# Side-chain swaps in an antibody Fv against Giardia SRP19

The target was the signal recognition particle 19 kDa protein of Giardia intestinalis.

Target sequence: MGKACIIYPRYMDSEASLKDGRRLGLEHSVPRPSLAEIEAAVRKVYPSAQVLADRDKRYPKGAVEAHDLGYLKIDKETIKAAGGKLELLKSLQKHIVEARQEVIDTLKQPEAAKVT

Starting Fv, numbered sequentially along each chain: VH: EVQLVESGGGLVQPGGSLRLSCAASGFTSGYDPMNWVRQAPGKGLEWVGEIIKLNKKITTHYAESVKGRFTISRDDSKNSLYLQMNSLKTEDTAVYYCARMRDIFDTRPRGDPHTYPWGQGTTVTVSS VL: DIVMTQTPLSLSVTPGQPASISCKSSQSVLFPNGKNQLNWVLQKPGQSPQRLIYEASNRFSGVPDRFSGSGSGTDFTLKISRVEAEDVGVYYCMQSLRLPTFGQGTKLEIK

Backbone model:
Amino acid sequence: MGKACIIYPRYMDSEASLKDGRRLGLEHSVPRPSLAEIEAAVRKVYPSAQVLADRDKRYPKGAVEAHDLGYLKIDKETIKAAGGKLELLKSLQKHIVEARQEVIDTLKQPEAAKVT
Amino acid sequence: EVQLVESGGGLVQPGGSLRLSCAASGFTSGYDPMNWVRQAPGKGLEWVGEIIKLNKKITTHYAESVKGRFTISRDDSKNSLYLQMNSLKTEDTAVYYCARMRDIFDTRPRGDPHTYPWGQGTTVTVSS
Amino acid sequence: DIVMTQTPLSLSVTPGQPASISCKSSQSVLFPNGKNQLNWVLQKPGQSPQRLIYEASNRFSGVPDRFSGSGSGTDFTLKISRVEAEDVGVYYCMQSLRLPTFGQGTKLEIK
Repeated sequence: MGKACIIYPRYMDSEASLKDGRRLGLEHSVPRPSLAEIEAAVRKVYPSAQVLADRDKRYPKGAVEAHDLGYLKIDKETIKAAGGKLELLKSLQKHIVEARQEVIDTLKQPEAAKVT
Repeated sequence: EVQLVESGGGLVQPGGSLRLSCAASGFTSGYDPMNWVRQAPGKGLEWVGEIIKLNKKITTHYAESVKGRFTISRDDSKNSLYLQMNSLKTEDTAVYYCARMRDIFDTRPRGDPHTYPWGQGTTVTVSS
Repeated sequence: DIVMTQTPLSLSVTPGQPASISCKSSQSVLFPNGKNQLNWVLQKPGQSPQRLIYEASNRFSGVPDRFSGSGSGTDFTLKISRVEAEDVGVYYCMQSLRLPTFGQGTKLEIK
């Protein structure tokens, strides 16, 4: 992997403050995203991306919980193609929201569910 | 640390309406699934309904016994949860709790009781 | 809905003796991650419900180790190895896999 950019889970975490490392506005964030959700989003949205996961690293500031461990390294060509780091994060967040919504939809009673 | 305080309970006649409030402290996201649970006098716990907000989309679910009569809503600017109860029946008499019952996406410390707070309850009496 | 059935509905125990409560679900409460979405809740007299056990067998922080949960799929058990006076109340099992549902409750009393 050439030059890379580091993505921490807290960058898009609606429960993190901006001071503690959140990078997206709350309307573009999700509560407590996991590294696995972010990795799945990158591989789905940017299938040509070079991605390395480090599951033991922690964000430099503040207390770290288990869901908040690790980071992804993503090649800078993918960042550039996304329109920058912020736009990449928004695309990943959108995918995570969609994936989570599918889980929520499975909680409905069978007679209430409709596929459209 | 999340704390939940219910209010708005009282005496109401059958067919009447009442709105319960649940004030939450410590919530920072629009995602936290929130629930209403009730307990009739001398009876067990009964789940009433759930509201889930993911980003801007709101999903609600209700127990069959209250569907069509009860509506759950939330106001994130006030960090509050509401239960609008219409067409009340005597069998709706209960203590009503707001609570976080589950962590759908496994995002919070499971063994910490603060992950699943309960309010103290507010009493609704439906009687002539 | 997933129906939760508790037995017994009432239990009277001499202090220091063990107690056991059964909970059966009408469907499996096992989530694909291998964790049973089965919880135990205690309501002491005059109090709000409090959590005891999550994922069938894990105690919440602050719950004494005399409480233990076991079981899988549809059959679950809560055990108290040595009942104390502070353990009186109503015990509920509750599934959180789907729309939450509670068992009928088991009232524990001291003889």

All structures and binding effects described here were computed predictions, and none was measured.

## Round 1: Heavy I52->M

Heavy I52->M likely made a poorer binder than the parent, at this point the starting design. In CDR-H2, heavy I52 had rested against I104 on a target helix, whereas the methionine variant could not be placed reliably on the target. Both side chains are hydrophobic, so the longer, more flexible methionine may have lost a fit that depended on shape. Isoleucine was kept.

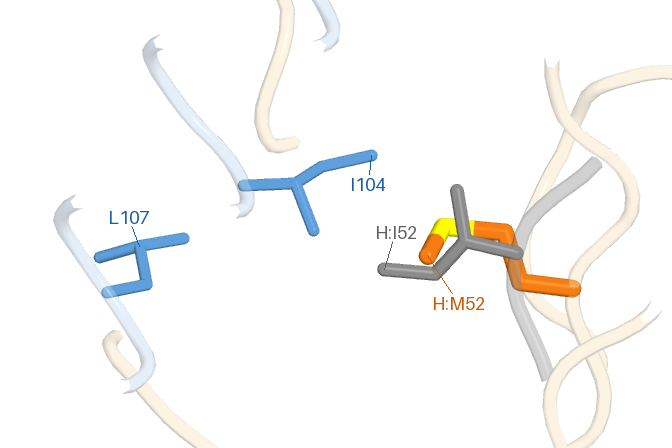
Heavy I52->M near target I104 and L107, with the old side chain in gray, the new one in orange and target residues in blue. Here and below, any dashes link polar atoms that lie close in one sampled model; the text counts only contacts that most of the models share.

## Round 2: Heavy S29->L

In the model, heavy S29->L rendered the binder less sticky toward the target. This CDR-H1 serine had no consistent target contact in the parent, and the variant's binding position was uncertain, so contacts did not explain the loss. A bulky, nonpolar leucine may have been hard to accommodate near the charged target E15. The swap was dropped.

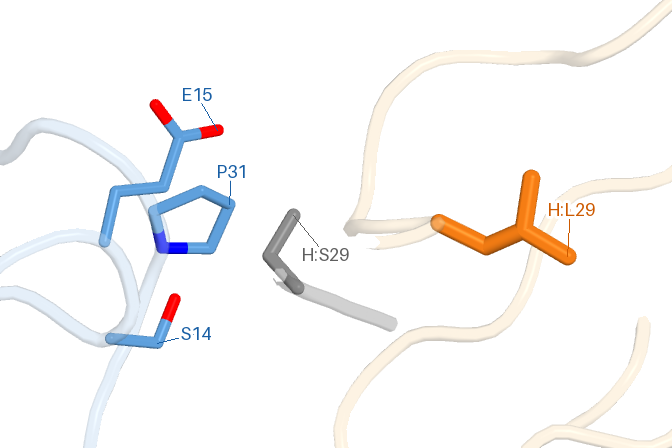
Heavy S29->L, with the variant laid onto the parent's pose beside target S14, E15 and P31.

## Round 3: Heavy F105->Y

The heavy F105->Y variant was compared with the parent, and its predicted binding was judged worse. Heavy F105, in CDR-H3, had nestled against target R100, V103 and I104. With tyrosine, no dependable arrangement of the complex emerged. Tyrosine differs only by a hydroxyl, which suggested that this largely nonpolar contact lacked either the room or a hydrogen-bond partner for it. Phenylalanine stayed.

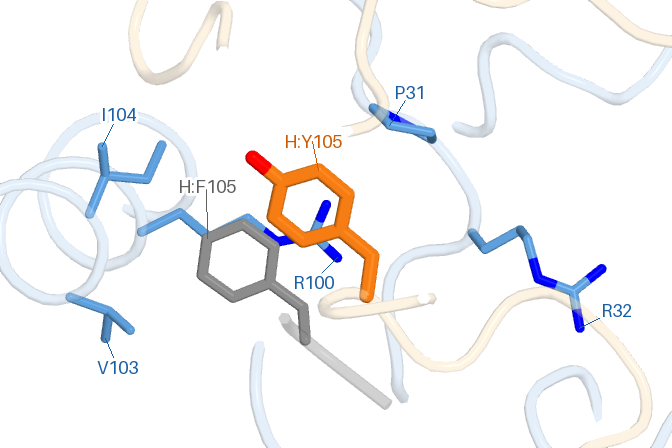
Heavy F105->Y, with the variant laid onto the parent's pose among target P31, R32, R100, V103 and I104.

## Round 4: Heavy K56->N

With heavy K56->N, the Fv was predicted to be a poorer binder than the parent. The CDR-H2 lysine had only grazed target E27, and the variant could not be positioned with any certainty. Opposite charges attract even without close contact, so losing the positive charge may have mattered, although so faint a contact was thin evidence. Lysine was retained.

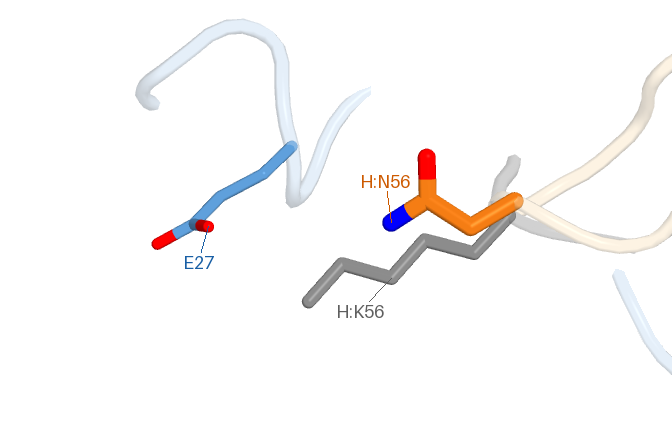
Heavy K56->N, with the variant laid onto the parent's pose near target E27.

## Round 5: Heavy N55->P

Heavy N55->P left the modelled binder less sticky toward the target. The asparagine had lain against target V97, while the proline variant found no convincing placement. Proline restricts the backbone and removes its amide hydrogen, and it may have distorted CDR-H2 where the loop met the target helix. The starting design remained the parent.

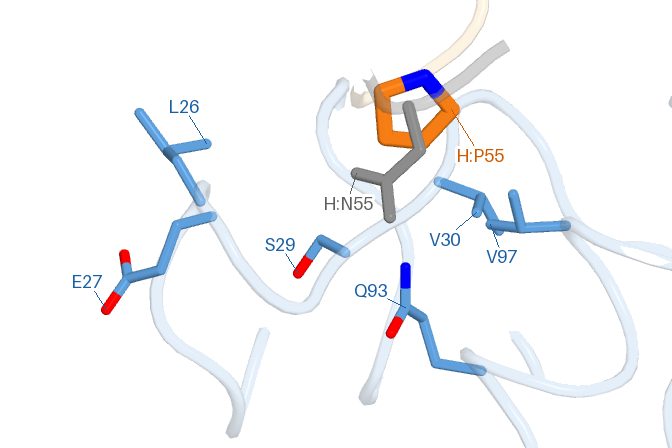
Heavy N55->P near target L26, E27, S29, V30, Q93 and V97.

## Round 6: Heavy G111->P

The heavy G111->P variant was assessed against the parent, and its computed binding was judged better. Neither residue at this CDR-H3 position made a lasting target contact, but the interface shifted elsewhere. Heavy D32 gained a salt bridge with target R32, heavy T59 a hydrogen bond to target Q101, and heavy P109 a contact with target A66. Heavy R102 lost its packing against target L107, and the backbone hydrogen bond between heavy T107 and target R32 disappeared.

Replacing flexible glycine with proline plausibly acted indirectly, by favoring a loop shape that suited the target. This variant became the parent.

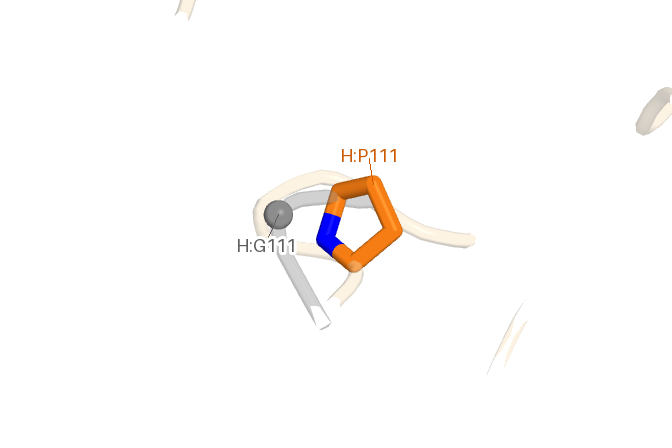
Heavy G111->P, with the old binder laid onto the new pose and no target residue close enough to be drawn.

## Round 7: Heavy L54->N

Heavy L54->N gave what was expected to be a better binder than the parent. The CDR-H2 leucine had leaned on target V97, R100, Q101 and I104. Asparagine kept the contact with target I104 and formed hydrogen bonds to target Q101 and the backbone of target V97. Its amide apparently satisfied polar groups on the helix that leucine could only cover. The swap was carried forward alongside heavy P111.

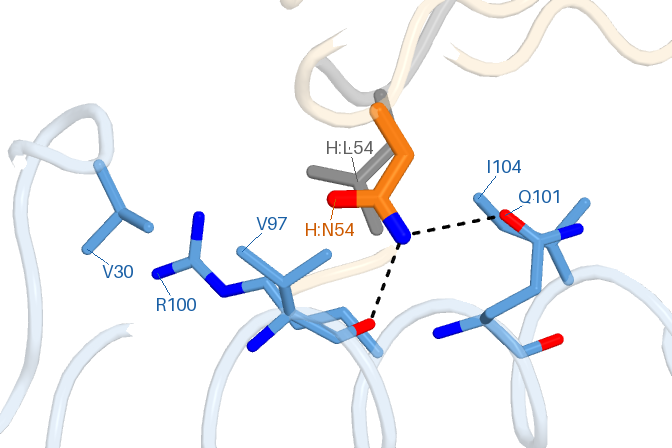
Heavy L54->N among target V30, V97, R100, Q101 and I104.

## Round 8: Heavy N54->I

In the prediction, heavy N54->I made the binder far less sticky toward the target. Isoleucine's side chain could not reproduce the hydrogen bonds to target Q101 and the V97 backbone, and the model no longer settled on a trustworthy complex. Leucine had been accommodated here earlier, so isoleucine's branching next to the backbone may have added a problem of shape. Asparagine was kept.

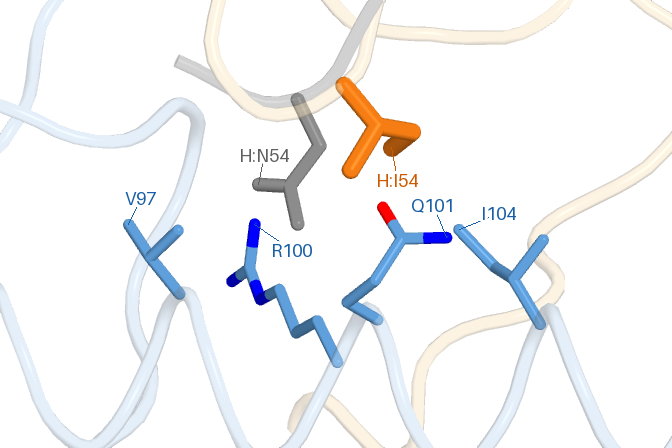
Heavy N54->I beside target V97, R100, Q101 and I104.

## Round 9: Heavy D103->H + heavy T107->D

The heavy D103->H + heavy T107->D variant was weighed against the parent, and its predicted binding was judged equivalent. In CDR-H3, the salt bridge from heavy D103 to target R32 became a hydrogen bond from histidine. Heavy T107 had lain against the same arginine, whereas aspartate only brushed target S34. Heavy R100 also came near the like-charged target R32.

The new hydrogen bond may have partly made up for the lost contacts, but the swaps' separate effects were unresolved. Neither was adopted.

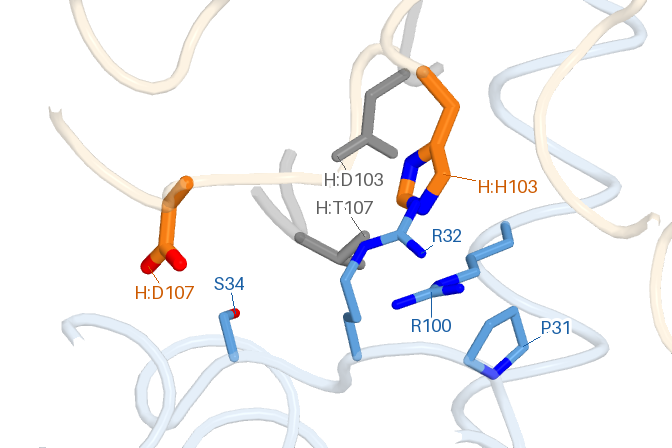
Heavy D103->H + heavy T107->D, with the old binder laid onto the new pose near target P31, R32, S34 and R100.

## Round 10: Heavy N54->D

With heavy N54->D, the Fv was predicted to be a far poorer binder than the parent. Aspartate contacted target R100 and formed a salt bridge with it, but the hydrogen bonds to target Q101 and the V97 backbone were gone. Elsewhere, target L107 gained packing from heavy R102 and a backbone-to-backbone hydrogen bond with light L99.

Aspartate has nearly the shape of asparagine but is charged and lacks its hydrogen-bond donor. The result suggested that a neutral donor was worth more here than a salt bridge. The parent was unchanged.

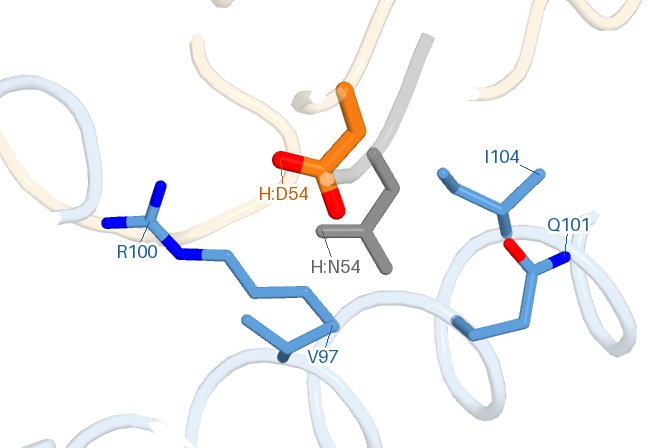
Heavy N54->D beside target V97, R100, Q101 and I104.

## Round 11: Light P32->G

Light P32->G left the modelled binder about as sticky toward the target as before. Neither proline nor glycine at this CDR-L1 position engaged the target consistently. Any added loop flexibility seemed to matter little to the interface, and the swap was not taken forward.

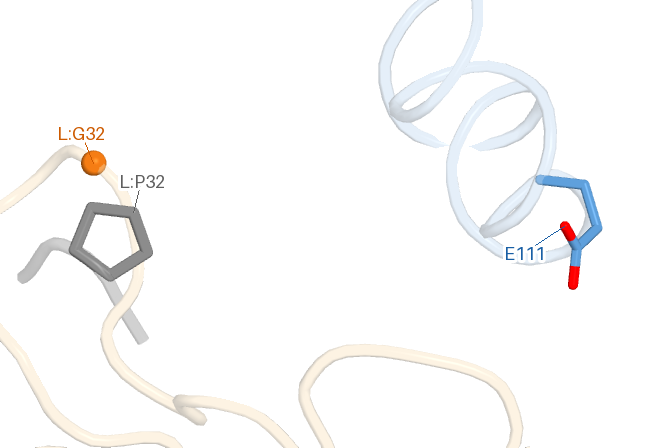
Light P32->G near target E111.

## Round 12: Heavy T107->Y

The heavy T107->Y variant was compared with the parent, and its computed binding was judged about the same. Threonine had sat against target R32, while tyrosine found no regular partner on the target. That the contact could go without evident cost suggested that this CDR-H3 side chain contributed little. Threonine remained.

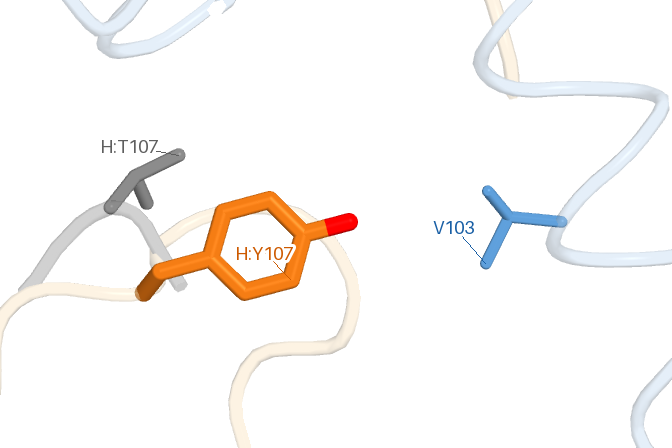
Heavy T107->Y, with the old binder laid onto the new pose and target V103 drawn.

## Round 13: Heavy R102->W + heavy T107->Y

Heavy R102->W + heavy T107->Y gave a binder predicted to be on par with the parent. At heavy position 102, a glancing contact with target L107 gave way to an equally faint one with target K108. Tyrosine this time lay against target R32, as threonine had. Heavy I104 gained contact with target K108, heavy F105 lost contact with target V103, and heavy R108 no longer held its positive charge close to target R32.

The larger aromatic residues appeared to redistribute CDR-H3 contacts without net benefit. Both swaps were set aside.

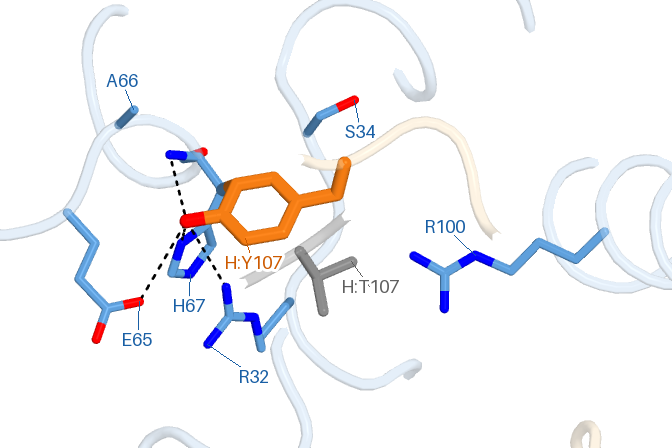
Heavy T107->Y near target R32, S34, E65, A66, H67 and R100.

## Round 14: Heavy K57->V

In the model, heavy K57->V rendered the binder neither more nor less sticky toward the target. Lysine and valine both rested against target Q101. This CDR-H2 contact therefore seemed to need only some aliphatic surface, with little dependence on charge or length. The parent kept its lysine.

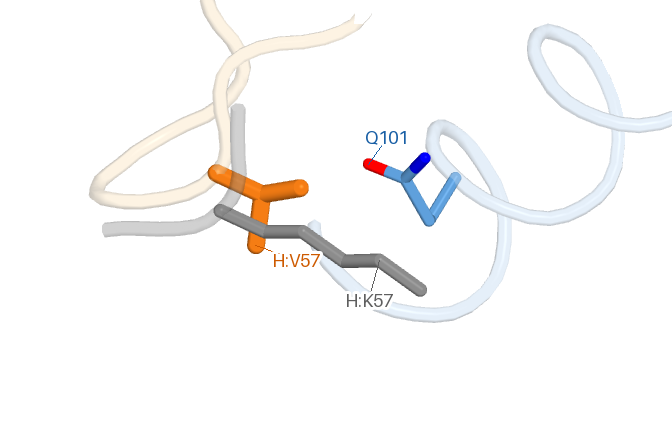
Heavy K57->V beside target Q101.

## Round 15: Heavy M101->G

The heavy M101->G variant was assessed against the parent, and its predicted binding was judged equivalent. Neither residue maintained contact with the target. The tolerance for removing the whole side chain suggested that methionine was not needed to support the binding shape of CDR-H3. The swap was not retained.

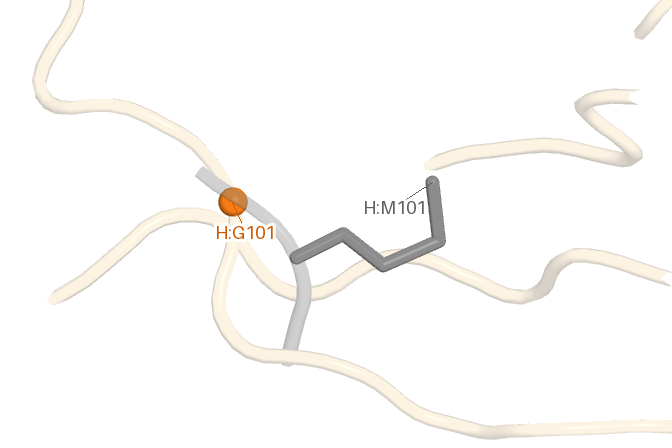
Heavy M101->G, with no target residue close enough to be drawn.

## Round 16: Heavy P109->T

With heavy P109->T, the binder was expected to be on par with the parent. The CDR-H3 proline had only skimmed target A66 in this parent, whereas threonine formed a hydrogen bond to target R32. Heavy R100 replaced heavy R108 as a positive charge near that arginine. A surface hydrogen bond competes with water, which may explain why it brought no clear gain. Proline stayed.

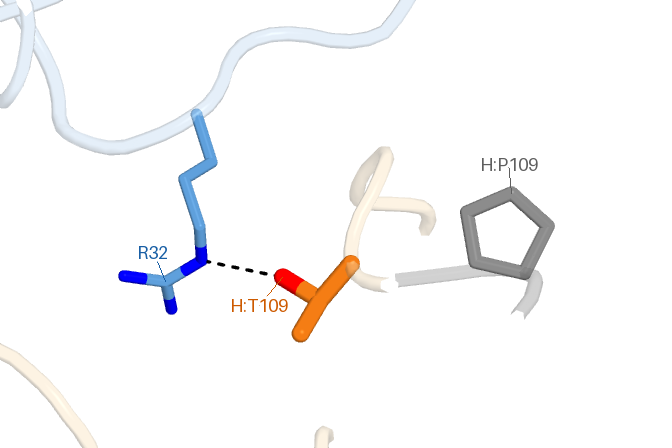
Heavy P109->T, with the old binder laid onto the new pose near target R32.

## Round 17: Heavy P113->D + heavy H114->Y

Heavy P113->D + heavy H114->Y made the modelled binder stickier toward the target. Neither CDR-H3 position held a persistent target contact before or after. Elsewhere, heavy Y31 gained contact with target S14 and light R98 formed a salt bridge with target E111, although heavy R100 moved near the like-charged target R32.

The swaps may have adjusted the loop and thereby the seating of both chains. Neither was tested alone, so the gain could be assigned only to the pair. Both were carried forward.

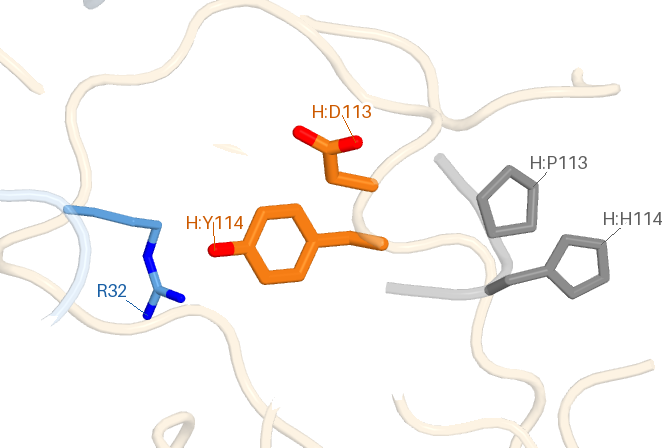
Heavy P113->D + heavy H114->Y, with the old binder laid onto the new pose and target R32 drawn.

## The best design

The best design combined heavy L54->N + heavy G111->P + heavy P113->D + heavy H114->Y. Its predicted binding was far better than that of the starting design, and its interface was modelled with confidence.

Final sequence: VH: EVQLVESGGGLVQPGGSLRLSCAASGFTSGYDPMNWVRQAPGKGLEWVGEIIKNNKKITTHYAESVKGRFTISRDDSKNSLYLQMNSLKTEDTAVYYCARMRDIFDTRPRPDDYTYPWGQGTTVTVSS VL: DIVMTQTPLSLSVTPGQPASISCKSSQSVLFPNGKNQLNWVLQKPGQSPQRLIYEASNRFSGVPDRFSGSGSGTDFTLKISRVEAEDVGVYYCMQSLRLPTFGQGTKLEIK

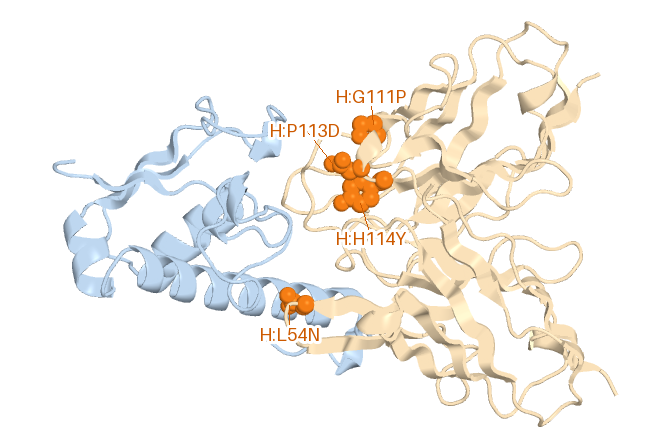
The whole final complex, with the target in pale blue, the binder in pale orange and side chains that differ from the start as orange spheres.

## What the predictions favored

Along the target helix from V97 to K108, the predictions favored closely fitted nonpolar groups beside a neutral amide. Heavy I52 covered target I104, heavy F105 met target R100, V103 and I104, and heavy N54 hydrogen-bonded to target Q101 and the V97 backbone, with heavy N55 alongside. In the final model, light F31, L97 and R98 gathered around target L107, while heavy E50 and light R98 formed salt bridges with target K108 and E111, respectively. No swap tested those light-chain residues or heavy E50.

On the target's loops, the final model placed acidic heavy D32, D103 and D106 around target R32, although histidine at heavy 103 had been tolerated in a paired swap. Heavy R108 formed a salt bridge with target D13, and the small, polar heavy S29 hydrogen-bonded to target E15. Away from direct contact, the predictions favored heavy P111 and the heavy D113 and Y114 pair, probably through the shape of CDR-H3.

The clearest changes to avoid were isoleucine or aspartate in place of heavy N54. The predictions also disfavored heavy M52, L29, Y105, N56 and P55, showing that even conservative swaps could be costly. The swaps tried at heavy 57, 101, 102, 103, 107 and 109 and at light 32, some only in pairs, left predicted binding about the same, which marked these as the more permissive positions.